# Antibody mutations at the interface with NudC

The target was the Nudix hydrolase domain of the NAD-capped RNA hydrolase NudC from Escherichia coli.

Target sequence: PQIAPCIIVAIRRDDSILLAQHTRHRNGVHTVLAGFVEVGETLEQAVAREVMEESGIKVKNLRYVTSQPWPFPQSLMTAFMAEYDSGDIVIDPKELLEANWYRYDDLPLLPPPGTVARRLIEDT

Starting antibody Fv, numbered sequentially along each chain: VH: EVQLVQSGAEVKKPGASVKVSCKASGYTFKYYTIHWVRQAPGQGLEWIGYIFPGKGMITYARKFQGRVTMTADTSTSTVYMELSSLRSEDTAVYYCARMPAGMLGGFDYWGQGTLVTVSS VL: DVQVTQSPSSLSASVGDRVTITCRSSQSIYFGEADYLFSWYLHKPGKAPQLLIYEASTRASGVPDRFSGSGSGTDFTLTISSLQPEDFATYYCQQITINTITFGQGTKVEIK

Predicted complex (target, then binder):
Amino acid sequence: PQIAPCIIVAIRRDDSILLAQHTRHRNGVHTVLAGFVEVGETLEQAVAREVMEESGIKVKNLRYVTSQPWPFPQSLMTAFMAEYDSGDIVIDPKELLEANWYRYDDLPLLPPPGTVARRLIEDT
Amino acid sequence: EVQLVQSGAEVKKPGASVKVSCKASGYTFKYYTIHWVRQAPGQGLEWIGYIFPGKGMITYARKFQGRVTMTADTSTSTVYMELSSLRSEDTAVYYCARMPAGMLGGFDYWGQGTLVTVSS
Amino acid sequence: DVQVTQSPSSLSASVGDRVTITCRSSQSIYFGEADYLFSWYLHKPGKAPQLLIYEASTRASGVPDRFSGSGSGTDFTLTISSLQPEDFATYYCQQITINTITFGQGTKVEIK
């Protein structure tokens, strides 16, 4: 059976977290960034690539948090925390409708409880 | 405007094969799984399997393992489902449907359906 | 194997009635702590199924607010608060597991 490795990453800056609304989220849900690992990449390289491709920013101080299996496709999500390093948000409109820094005391609609995405957002 | 357009109705004899196409448009093909679901006359919906064109990943429902093959042509954004060794109980309307990869989004868009009739 | 039992198989109702349809899974399916892997569909003869609810309780785009979903674990419910003429159809629940999808057998809602 095939298992696709994936990264999912929460990016913090001061009292805020980078959240995005993907084109697939029609109900206003904002979540952290994620993507599949490509051939030849480490998990850390996949984090850097996906964050740059989707949001235009650079990150530092990656820390592995946990992993989670996920269906359709059969994936192993590897979860990271990262810190903002540099750059301004420039979204890829083919993937994202919106991305911004959201303060932890004023968060938009989030993924359901029990997902690793929700856990990363709530882990201060 | 998201669309999934399927090939036309087919009439087949027992023992033959059928290949149904599903052409996607209006969205980024590689970010969605395509699932096949059928409904025989008087029956409910039955999941056949899925393909994820973005990574070439495929899973078939146990009942169809060994008789179904799914493929994708990314250059035309088209998915195919081929069912072999057809029997009369395979008579059904066959649907393709999409679901966002990595999300619990349900089947938000469906093809129009393809009637496959298996009769002697 | 996970089995999904949908009830009732059919019902008759009048415009304006409150309708409740239930699905019970033979076991809870979890990804992490998430156990709400259910969707609901409406299906009319000659048309493709239409997604109503996903993630147990989230309405799909364009679905009127008279449709609501609830439940977690093994028991899930679709409620139509005030049945409209266009709601007479067959309804299906759907459960997602790690590598399979299972539909309930359907509930036909007919006009009384």

Nothing was measured in a laboratory; every structure and outcome was a computed prediction.

## 1. Heavy-chain P100E

Heavy-chain P100, in CDR-H3, rested against target R24. In the prediction, P100E made the binder slightly less sticky toward the target, and the starting design remained the current lead.

The glutamate formed a salt bridge with target R24 and a hydrogen bond to target H22, but it also sat near target E95, which lost its contact with heavy-chain Y31. Repulsion between the acids may have outweighed the new bonds.

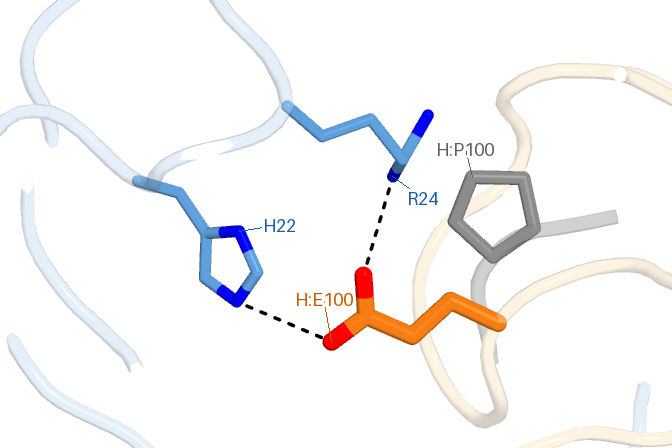
Heavy-chain P100E, with the old side chain in gray, the new one in orange, and target H22 and R24 in blue. In every panel, a dashed line is a polar contact in that particular model; the text counts only contacts that most of the models share.

## 2. Light-chain T100E

Light-chain T100, in CDR-L3, only grazed target F72. Against the current lead, the T100E mutant tied on predicted affinity and was set aside.

The glutamate stayed just as peripheral, probably leaving its charge with little to do.

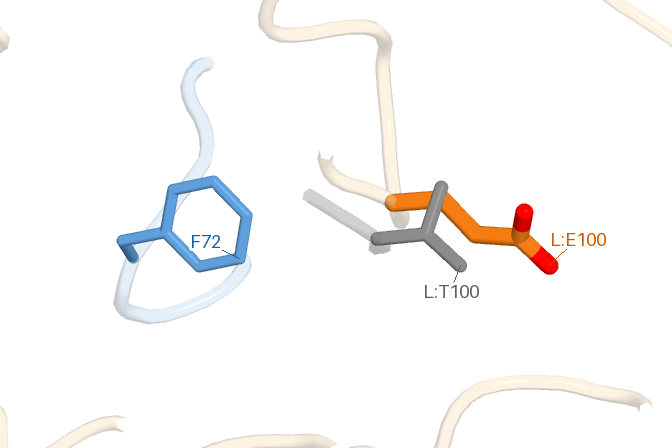
Light-chain T100E near target F72.

## 3. Heavy-chain L104I

Heavy-chain L104, in CDR-H3, lay against target W70. L104I was expected to come out level with the current lead and was not kept.

Isoleucine reached target P71 as well as W70, while light-chain contacts with target P112 and N27 disappeared. This nonpolar patch seemed to accept either branching pattern.

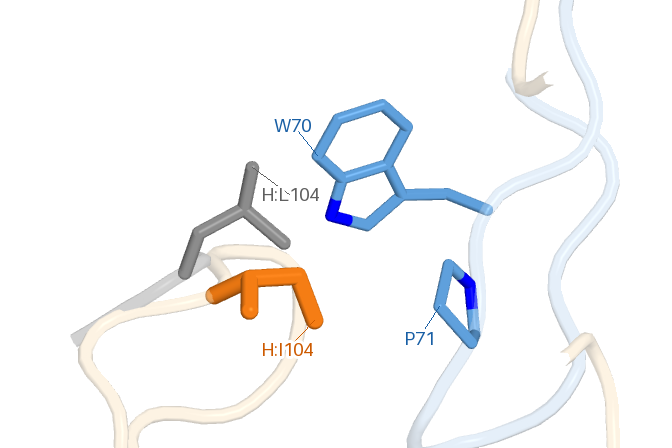
Heavy-chain L104I with target W70 and P71.

## 4. Heavy-chain T28W

Heavy-chain T28, in CDR-H1, scarcely reached target K94. As modelled, T28W left the binder about as sticky as before, so threonine stayed.

The tryptophan settled against target K94, as did heavy-chain Y31, but contacts with target Q2 and R24 were lost elsewhere. Covering a flexible lysine in a loop may have been worth little.

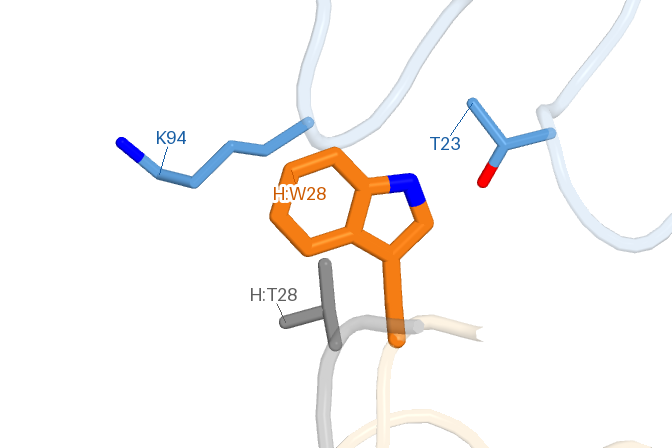
Heavy-chain T28W with target T23 and K94.

## 5. Heavy-chain G56T

Heavy-chain G56, in CDR-H2, made only glancing contact with target Q2. The G56T mutant matched the current lead on computed affinity and was not carried forward.

Threonine engaged target Q2 no more firmly. The position apparently had room for a side chain but offered it no useful partner.

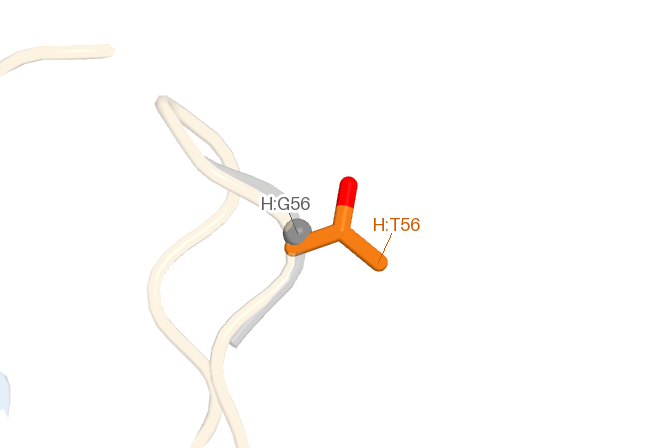
Heavy-chain G56T, with no target residue near enough to draw.

## 6. Heavy-chain G102L

Heavy-chain G102, in CDR-H3, used its backbone to hydrogen-bond with target W70 and the backbone of target F72. G102L was predicted to come out ahead, and it became the current lead.

The leucine nestled among target C6, G35, F36 and M77. The backbone bond to target F72 survived, although that to W70 did not, and neighbouring heavy-chain A101 now met target F36. The likely gain was burial of a largely nonpolar pocket that glycine, having no side chain, could not fill.

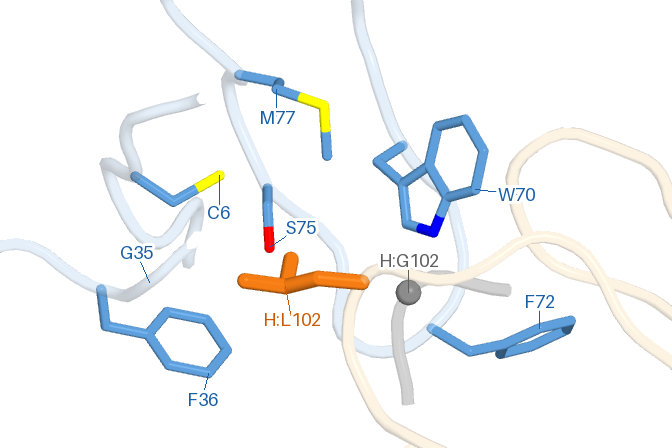
Heavy-chain G102L among target C6, G35, F36, W70, F72, S75 and M77.

## 7. Heavy-chain P100Y/M103F and light-chain F31D/A34G

Heavy-chain P100 and M103 touched target R24 and H22, respectively. In CDR-L1, light-chain F31 covered target P69, W70 and P71 and made a backbone hydrogen bond to Q68, while light-chain A34 met target G114 and T115. Together, the mutations made the modelled binder neither more nor less sticky, and none was adopted.

Heavy-chain Y100 hydrogen-bonded to target H22 and touched R24, and heavy-chain F103 lay against target R24 and H25. Light-chain D31 had no lasting contact, and light-chain G34 had only faint ones. Heavy-chain gains may have offset light-chain losses, but the effects could not be separated.

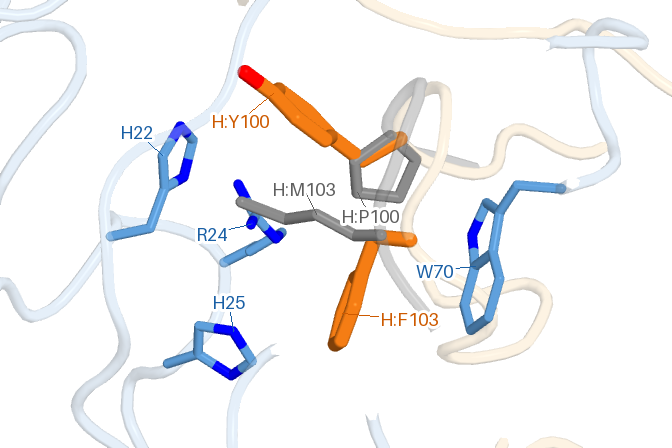
Heavy-chain P100Y/M103F with target H22, R24, H25 and W70.

## 8. Heavy-chain H35Y/L102S/G106Y and light-chain T100K

Heavy-chain H35, in CDR-H1, touched target F72, which light-chain T100 only brushed. In CDR-H3, heavy-chain L102 filled the nonpolar pocket, and heavy-chain G106 had no stable target partner. Against the current lead, this mutant lost heavily on predicted affinity and was discarded.

The antibody could no longer be placed reliably, so its new contacts were unknown. A small polar serine would plausibly have left the pocket unfilled, and the tyrosines might have caused crowding, but no single mutation could be blamed.

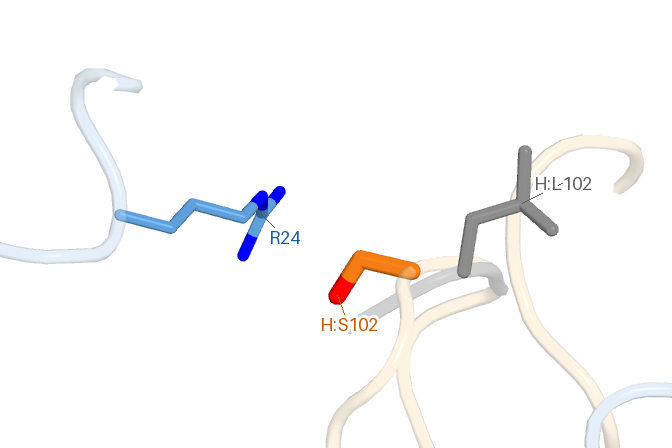
Heavy-chain L102S with target R24, the old binder overlaid on the new pose.

## 9. Heavy-chain Y31R

Heavy-chain Y31, in CDR-H1, leaned on target E95. Y31R was predicted to finish even with the current lead, which stayed unchanged.

Arginine formed salt bridges with target E54 and E95. Its charge suited this acidic patch, but the cost of stripping water from charged groups may have cancelled the benefit.

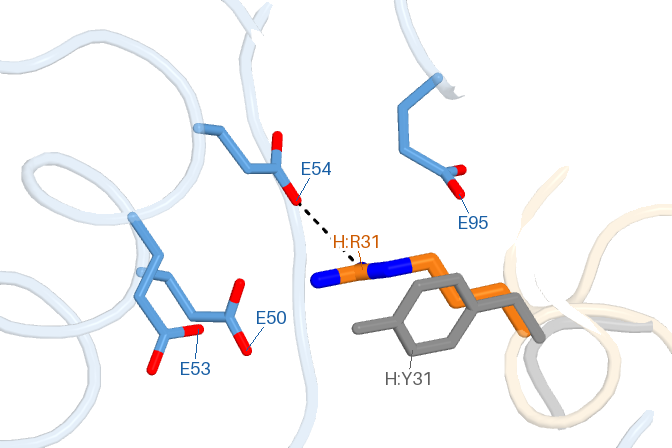
Heavy-chain Y31R with target E50, E53, E54 and E95.

## 10. Light-chain I98M

Light-chain I98, in CDR-L3, skimmed target P71 and Q74. I98M made the binder slightly stickier in the prediction and joined heavy-chain G102L in the current lead.

Methionine lay along target P69, W70 and P71, and its backbone hydrogen-bonded to target Q74. Its longer, flexible side chain probably reached nonpolar surface that the branched isoleucine had missed.

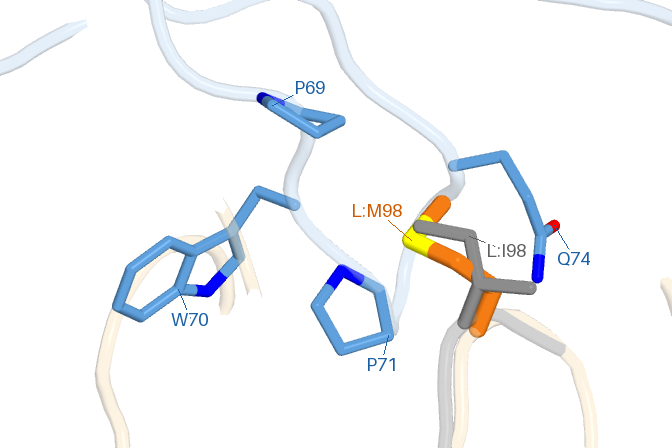
Light-chain I98M with target P69, W70, P71 and Q74.

## 11. Heavy-chain Y31R/P100Y/L104P and light-chain M98Y

Heavy-chain Y31, P100 and L104 touched target E95, R24 and W70, respectively, while light-chain M98 spanned target P69 to P71 and bonded to Q74. The combined mutant won on predicted affinity and became the current lead.

Heavy-chain R31 formed salt bridges with target E50, E54 and E95, and heavy-chain Y100 rested against target R24. Heavy-chain P104 covered target W70 and P71, and the pocket leucine now also reached target A34. Light-chain Y98 kept none of the methionine's steady contacts.

The advantage therefore probably arose in the heavy chain, where proline may have stiffened CDR-H3 and the tyrosine ring offered the target arginine a broad face. Since heavy-chain Y31R alone had been neutral, its salt bridges could not simply take the credit.

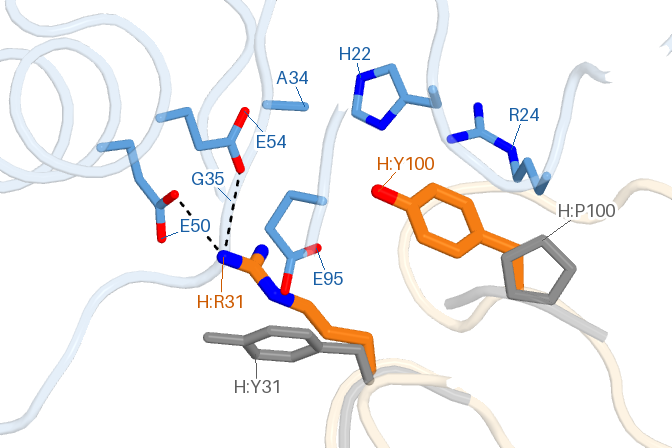
Heavy-chain Y31R/P100Y with target H22, R24, A34, G35, E50, E54 and E95.

## 12. Heavy-chain R31H/M57L and light-chain F31K/I96L

Heavy-chain R31 paired with the target's acidic patch, and heavy-chain M57, in CDR-H2, touched target Q2 and P73. Light-chain F31 engaged target Q68 to P71, and light-chain I96, in CDR-L3, met target P71 and F72. This mutant was expected to come out level with the current lead and was not retained.

Heavy-chain H31 traded the salt bridges for a hydrogen bond to target E95, and heavy-chain L57 kept the methionine's partners. Light-chain K31 had no persistent contact, while light-chain L96 held only target F72. The lost contacts were perhaps dispensable, or were offset by new ones, such as heavy-chain M103 against target I8.

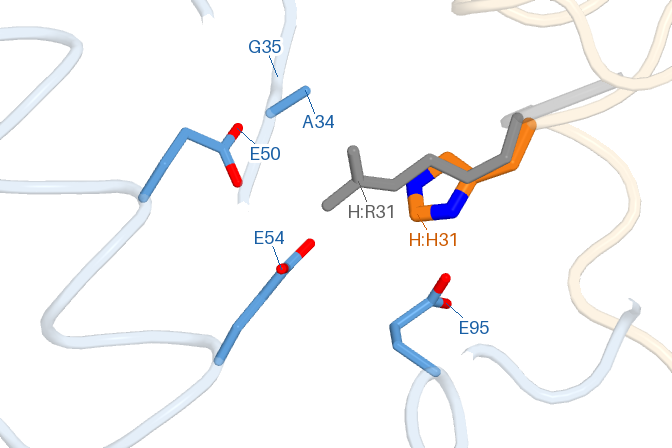
Heavy-chain R31H with target A34, G35, E50, E54 and E95.

## 13. Heavy-chain Y32Q

Heavy-chain Y32, in CDR-H1, only brushed target T23 and R24. Y32Q made the binder less sticky in the prediction, so tyrosine stayed.

Glutamine found no steady target partner, and the antibody shifted. Heavy-chain R31 lost its salt bridges to target E50 and E54, and heavy-chain T28 lost a hydrogen bond to target E95. Despite its slight direct contact, the tyrosine ring may have braced the surrounding loops.

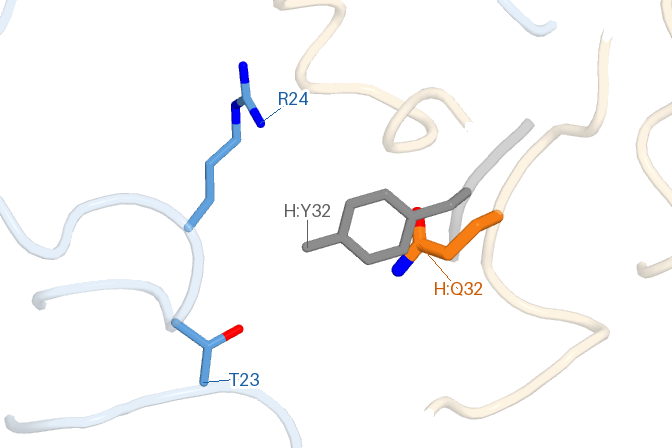
Heavy-chain Y32Q with target T23 and R24.

## 14. Heavy-chain Y100H and light-chain L37G/T100E/I101S

Heavy-chain Y100 lay against target R24, and light-chain L37, in CDR-L1, covered target W70 and P71. In CDR-L3, light-chain I101 contacted target F72, which light-chain T100 grazed. Against the current lead, the mutant lost on computed affinity and was dropped.

The histidine still met target R24, the serine still met target F72, and the glutamate remained peripheral. The glycine, however, hardly reached target W70. Thinner nonpolar cover over this target loop was a plausible cause, although the heavy-chain mutation may have contributed.

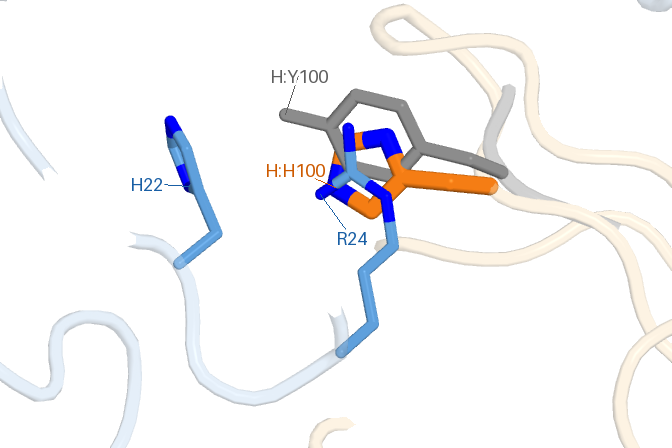
Heavy-chain Y100H with target H22 and R24.

## 15. Heavy-chain Y100P

This mutation restored the starting proline in place of heavy-chain Y100, which touched target R24. Y100P was predicted to fall behind the current lead and was not kept.

Proline also touched target R24, so that contact alone did not explain the result. Elsewhere, heavy-chain R31, W47 and L102 lost contact with target E50, F72 and A34, respectively. This single reversion showed that tyrosine was favored here, perhaps because it helped seat the nearby loops.

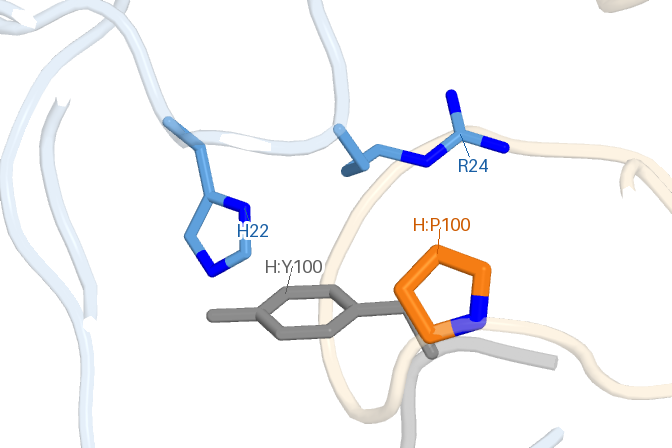
Heavy-chain Y100P with target H22 and R24.

## The best design and what the predictions favored

The best design was mutant 11, carrying heavy-chain Y31R/P100Y/G102L/L104P and light-chain I98Y relative to the start. It was predicted to bind far better than the starting antibody, and its interface was modelled with confidence.

Final sequence: VH: EVQLVQSGAEVKKPGASVKVSCKASGYTFKRYTIHWVRQAPGQGLEWIGYIFPGKGMITYARKFQGRVTMTADTSTSTVYMELSSLRSEDTAVYYCARMYALMPGGFDYWGQGTLVTVSS VL: DVQVTQSPSSLSASVGDRVTITCRSSQSIYFGEADYLFSWYLHKPGKAPQLLIYEASTRASGVPDRFSGSGSGTDFTLTISSLQPEDFATYYCQQITYNTITFGQGTKVEIK

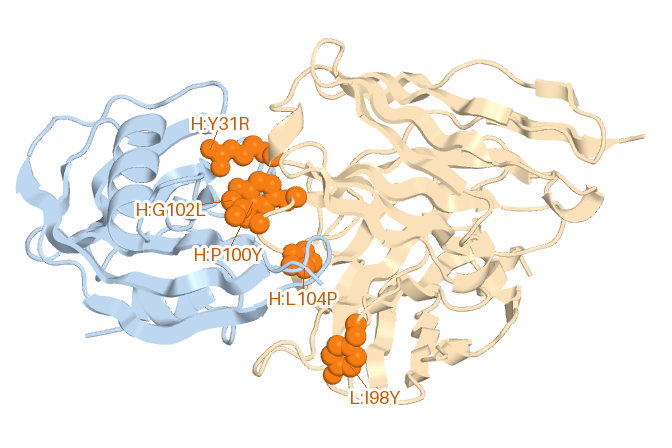
The whole final complex, with the target pale blue, the binder pale orange, and side chains that differ from the start as orange spheres.

The predictions most clearly favored a hydrophobic side chain, leucine, at heavy-chain position 102, in the pocket lined by target C6, A34, G35 and F36. They also appeared to favor nonpolar and aromatic cover over target W70 to P73. Heavy-chain M103 and P104 and light-chain L37 covered the W70 end, while heavy-chain H35, W47 and Y50 and light-chain I96 and I101 surrounded target F72.

Near target R24, tyrosine was preferred to proline at heavy-chain position 100 and to glutamine at heavy-chain position 32. Arginine at heavy-chain position 31 complemented target E50, E54 and E95, although it was neutral alone and replaceable in one combination. Methionine at light-chain position 98 helped slightly but was not essential.

Mutations at the rim, at heavy-chain positions 28 and 56 and light-chain position 100, brought no predicted benefit. The predictions argued mildly against an acid at heavy-chain position 100, close to target E95. With less certainty, because those mutations came in groups, they also argued against replacing heavy-chain L102 or light-chain L37 and I101 with small or polar residues.